Client: The target is the F-box protein At1g48060 from Arabidopsis thaliana, possibly just one domain of it, and the binder is a nanobody.

Target sequence: MKPQEEEEKNENMARKRSKSSSSLSIPLDIATDIFLRLPAKSVVRFSCVAKHWSSITTAPYFTNSFETRPNLLFFFKEADRFFVVTVPKPNRRPNESVSHTSSQILDSYQTPYPKHSCFTIKTESVHGLICFQRGTKPIVWNPTMRKFKPLRKPDKSWESLTVFLGYDPLERTHKVVAMPCDKASDECRILTLGSADQESWRTVKTNYKHHPSRGNRKNNYGPCRCINGVLYYLAEIDRHRLIGKFAFLGHSNVKNSLPMWVLEGEKKGEWSTYNFLPLSHYDRRLEFHFKLIGITNDGELIYVPNTVFKTFEVIYIDPIRKTFSLVKYEGVADKGFRQRNGLGEDKPLRGIQYSPNHVETLLSL

Starting nanobody: DVQLVESGGGLVQPGGSLRLSCVASGFFFTEYSMGWVRQAPGKGLEWVSEISYRGEKGYADSVKGRFAISRDNAKNTLYLQMNRLKPEDTAVYYCAAQAEISIEGEMTFDYAGQGTQVTVSS

Where does the nanobody sit?

Consultant: Against the target's helical residues R284, R285, F288 and H289, loops carrying F119, T120, F309 and R350, and neighbouring strands. The site mixes positive charges with aromatic rings. Numbering is sequential along each chain, with no antibody scheme. All structures and outcomes here are computed predictions, not measurements.

Client: The first step is F to E at position 28, where the binder's ring rests against target R284. Does that raise, lower or preserve binding?

Consultant: It is predicted to preserve it, and the start remains the reference, our best design so far. E28 finds no lasting partner, while binder I103 gains contact with target K77 and C118. The ring seems dispensable.

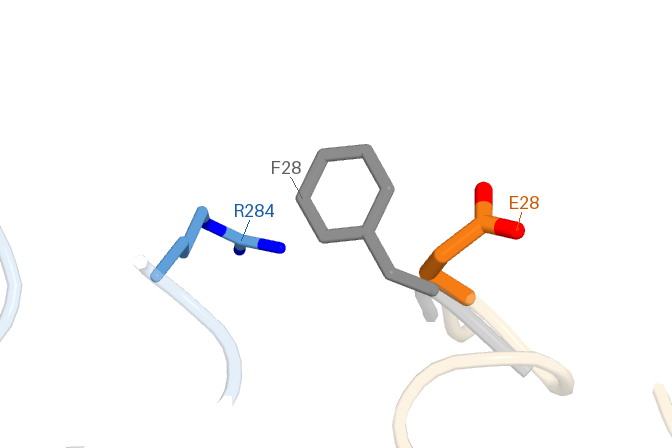
F to E at position 28 beside target R284, with the old side chain gray, the new one orange and target residues blue. The close-ups each come from a single predicted structure, whose polar contacts are dashed; only those that persist from model to model count as bonds in the text.

Client: Binder E106 has no steady contact with the target. Does binding rise after E to F at position 106?

Consultant: No, predicted binding falls, so the reference stays. The variant cannot be placed reliably, and contacts do not explain the loss.

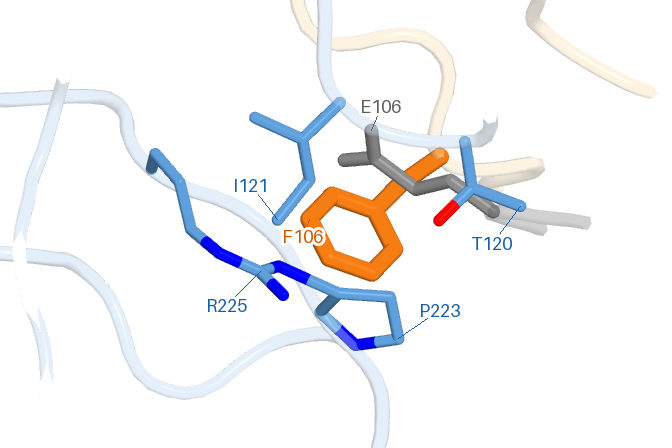
E to F at position 106, with the old binder overlaid on the new pose and target T120, I121, P223 and R225 drawn.

Client: Take E to S at position 31 with S to T at position 102. Binder E31 forms a salt bridge with target R284, touches R285 and F288, and makes a backbone hydrogen bond to H289; S102 has no steady partner. Would you expect the pair to help engagement?

Consultant: Yes, it should help, and this becomes the reference. S31 lies against target R285, and T102 grazes G351. Binder I103 gains target F75 and F76, while E104 trades its hydrogen bond to target T120 for one to the F119 backbone. That binder loop may settle better, but neither substitution can be credited alone.

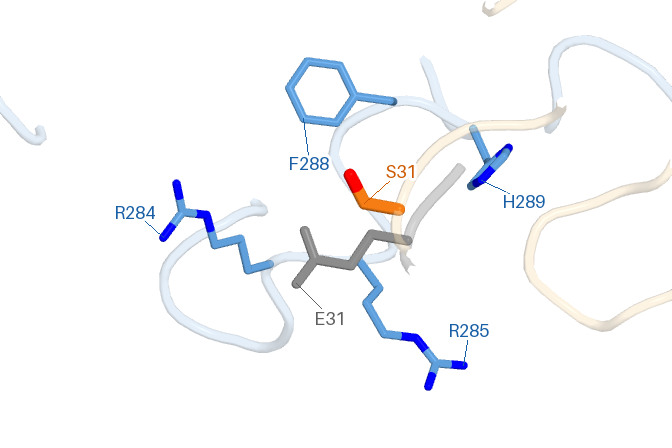
E to S at position 31, with target R284, R285, F288 and H289.

Client: Binder I103 now nestles among target F75, F76, K77, F119, G351 and Q353. How does I to S at position 103 alter recognition?

Consultant: Predicted recognition is essentially unchanged, and I103 stays. S103 touches target T120 instead. Shifts elsewhere, including a hydrogen bond from binder E56 to the target K310 backbone, may offset the lost hydrophobic contact.

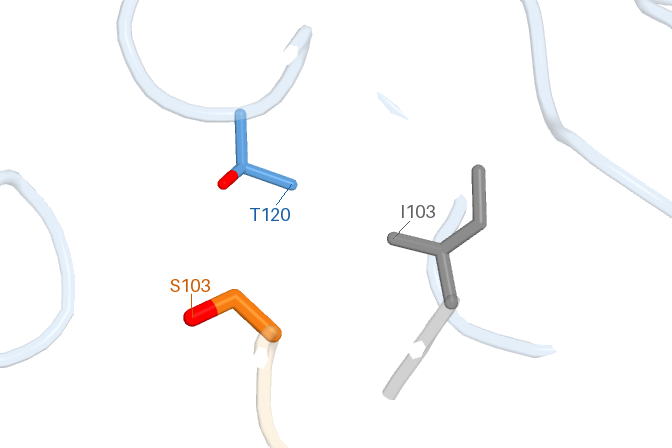
I to S at position 103 near target T120, with the old binder overlaid on the new pose.

Client: Binder A99 only brushes target R350. Would a variant with A to I at position 99 bind less well than the reference?

Consultant: No, it is predicted to bind better and becomes the reference. I99 makes a backbone hydrogen bond to target R350. Its side chain cannot form that bond, so the branched residue may help by steadying the loop.

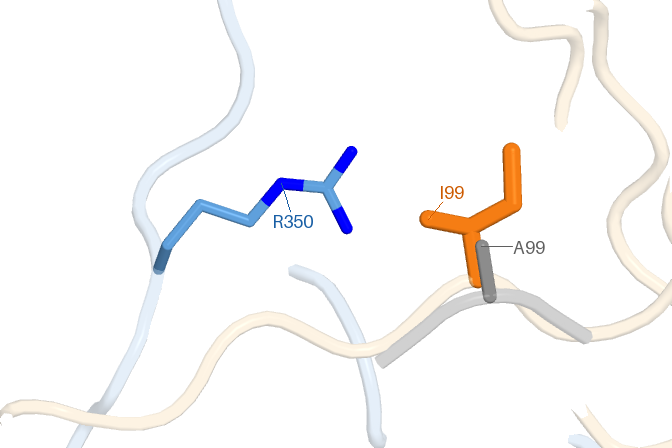
A to I at position 99, with target R350.

Client: Does I to E at position 103, putting a charge where isoleucine meets target F75, F76, K77 and F119, raise, lower or preserve binding?

Consultant: It preserves it in the prediction, leaving the reference as it is. E103 touches target C118 and hydrogen-bonds to the side chain and backbone of T120, while binder S33, I101 and E104 lose hydrogen bonds. Gains and losses plausibly cancel.

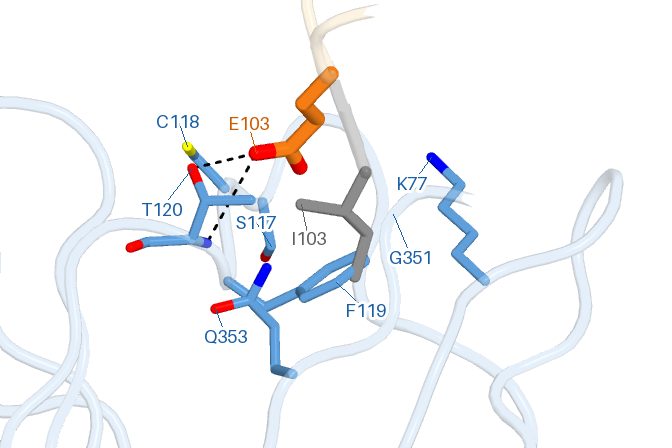
I to E at position 103, with target residues including K77, C118, F119 and T120.

Client: Binder E50 lies against target F309 and forms a salt bridge with R350. Does binding rise after E to Y at position 50?

Consultant: No, predicted binding falls sharply, and E50 stays. No dependable arrangement of the complex emerges. Tyrosine removes the charge facing target R350, and its ring may crowd F309.

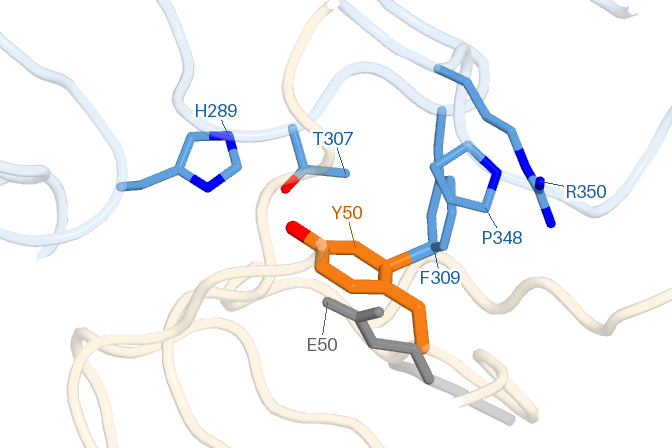
E to Y at position 50, with target H289, T307, F309, P348 and R350.

Client: Would you expect F to L at position 28, replacing the ring beside target R284, to help engagement?

Consultant: No, modelled engagement seems unaffected, so F28 stays. L28 just skims target F288. With glutamate also tolerated, this position probably contributes little.

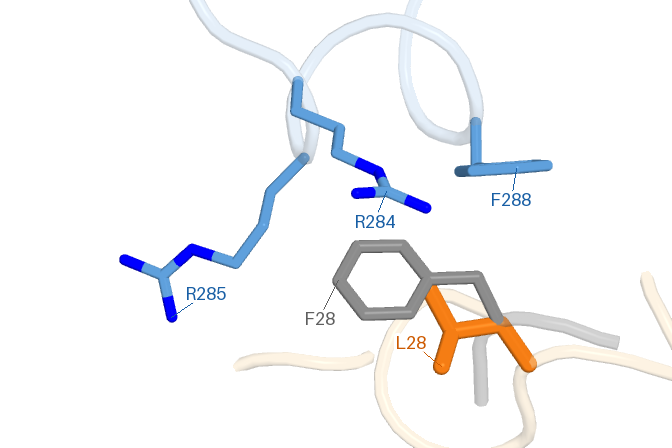
F to L at position 28, with target R284, R285 and F288.

Client: The next step pairs T to D at position 30 with E to D at position 50. Binder T30 grazes target R285, while E50 meets F309 and R350. How does recognition change?

Consultant: Predicted recognition improves, and both substitutions enter the reference. D30 forms a salt bridge with target R284, which also gains a hydrogen bond from binder S31. The shorter D50 keeps the F309 contact and the R350 salt bridge. The added charge pair is a plausible reason, though the two effects cannot be separated.

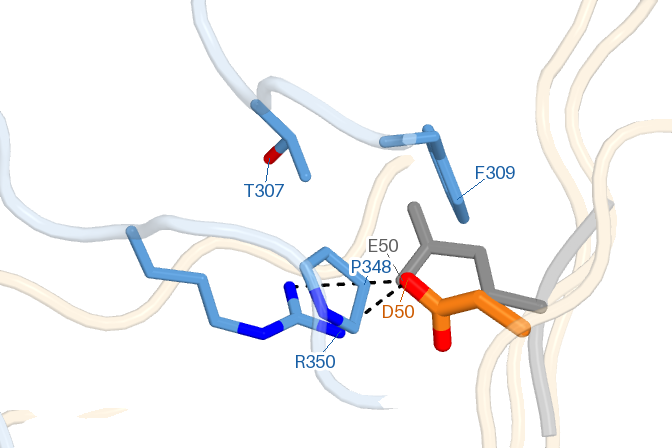
E to D at position 50, with target T307, F309, P348 and R350.

Client: Binder D50 pairs with target R350, and E106 now pairs with target R217. Would D to W at position 50 plus E to D at position 106 bind less well?

Consultant: Yes, far less well by prediction, so neither is kept. The binder's placement is uncertain. A bulky neutral ring at 50 echoes the tyrosine result, although shortening the acid at 106 could also contribute.

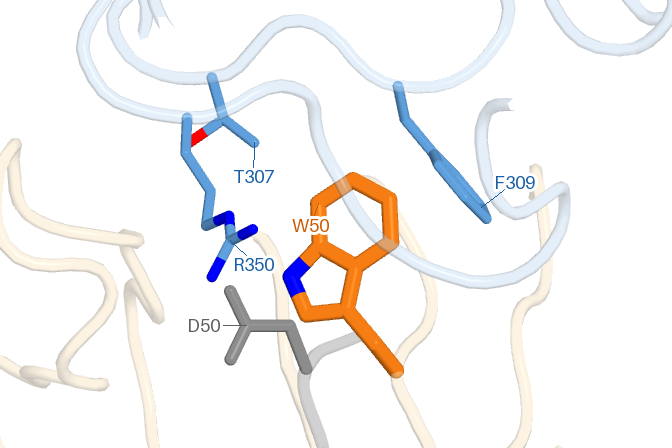
D to W at position 50, with target T307, F309 and R350.

Client: Binder E56 rests against target F309. Does E to L at position 56 raise, lower or preserve binding?

Consultant: It greatly lowers predicted binding, and the reference holds. There is no trustworthy complex to inspect. Leucine could suit an aromatic neighbour, so the old contact does not explain this; glutamate's charge or polarity may matter.

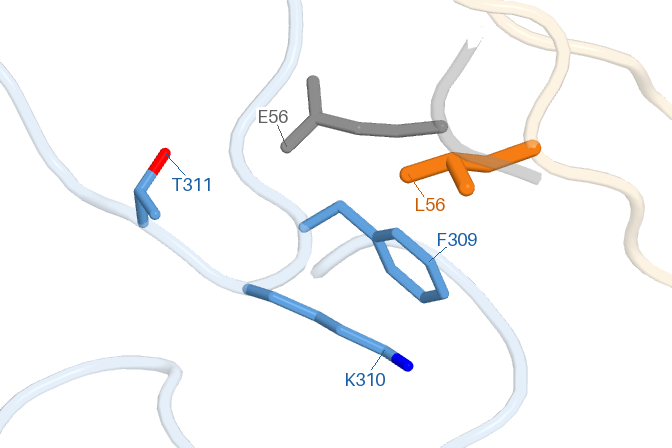
E to L at position 56, with target F309, K310 and T311.

Client: Binder D30 pairs with target R284, and E104 hydrogen-bonds to the target F119 backbone. Does binding rise after D to T at position 30 with E to I at position 104?

Consultant: No, it is expected to fall steeply, and neither is carried forward. The geometry is unresolved, but threonine cannot form the salt bridge, nor isoleucine a side-chain hydrogen bond. Earlier references tolerate T30, which points toward position 104 without proving it.

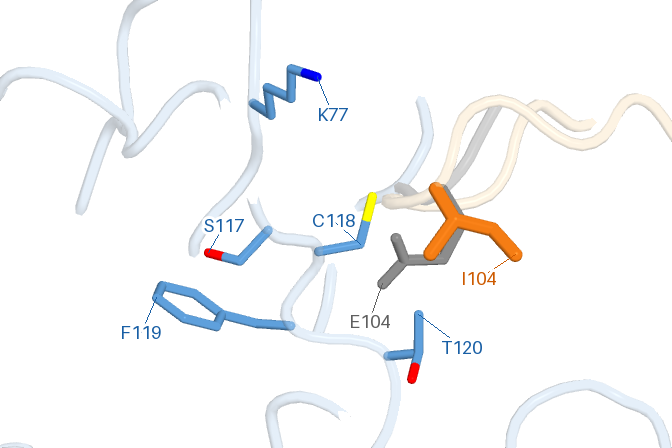
E to I at position 104, with target K77, S117, C118, F119 and T120.

Client: Would you expect D to T at position 30 with E to M at position 56 to help? The existing acids meet target R284 and F309, respectively.

Consultant: No, the pair is predicted to hinder engagement severely, so the reference stands. No convincing fit appears. Like leucine, methionine makes position 56 hydrophobic, which may compound the loss of D30's charge.

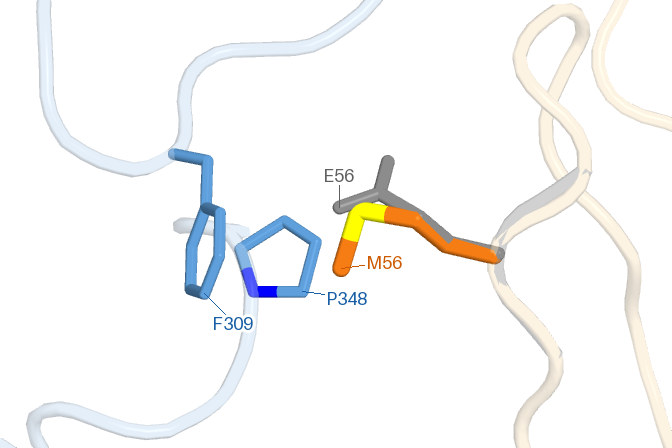
E to M at position 56 with target F309 and P348, the old binder overlaid on the new pose.

Client: Consider G to R at position 58 with I to Q at position 101. Binder G58 lightly touches target F309, D346 and P348; I101 leans on target R350 and shares a backbone hydrogen bond with G351. How is recognition altered?

Consultant: Predicted recognition worsens greatly, and neither is kept. New contacts cannot be assigned reliably. Arginine may not fit where glycine sits, or glutamine may unsettle the loop beside target R350; either could be responsible.

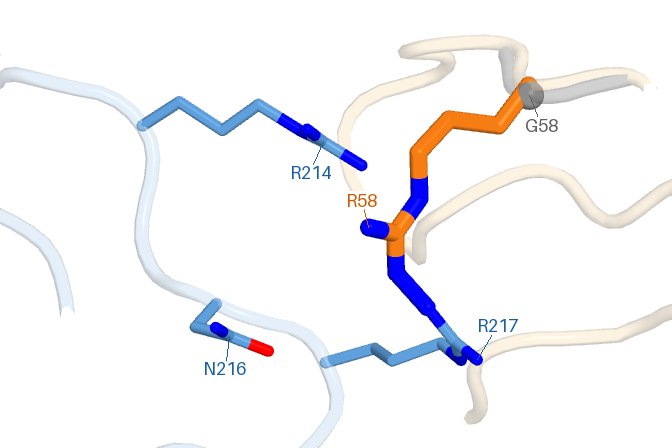
G to R at position 58, with the old binder overlaid on the new pose and target R214, N216 and R217 drawn.

Client: Which design comes out best overall?

Consultant: The one carrying D30, S31, D50, I99 and T102. It is predicted to bind far better than the start, with moderate confidence in its interface.

Its sequence: DVQLVESGGGLVQPGGSLRLSCVASGFFFDSYSMGWVRQAPGKGLEWVSDISYRGEKGYADSVKGRFAISRDNAKNTLYLQMNRLKPEDTAVYYCAAQIEITIEGEMTFDYAGQGTQVTVSS

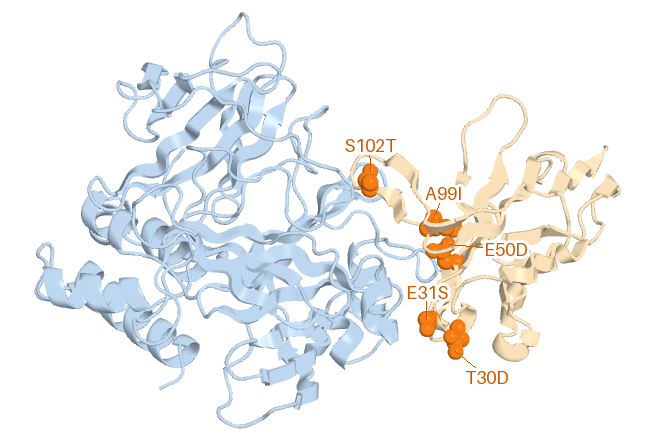
The whole final complex, with the target pale blue, the binder pale orange and side chains that differ from the start as orange spheres.

Client: What does this target want from a binder?

Consultant: The predictions favor acids facing its arginines: binder D30 at R284, D50 at R350 and E106 at R217. They also favor keeping E56 beside target F309 and probably E104 at the F119 backbone. Isoleucine beats alanine at 99, while small polar S31 and T102 are supported only as a pair.

Binder aromatics Y32, W47 and Y53 meet target F288, P348 and H289, and binder R54 and K64 pair with target E313 and D346, though no substitution tests these. Positions 28 and 103 tolerate varied chemistry, despite I103's broad contact.

The predictions argue against large rings at 50 or 106, hydrophobic replacements at 56 and perhaps 104, and arginine at 58 combined with glutamine at 101.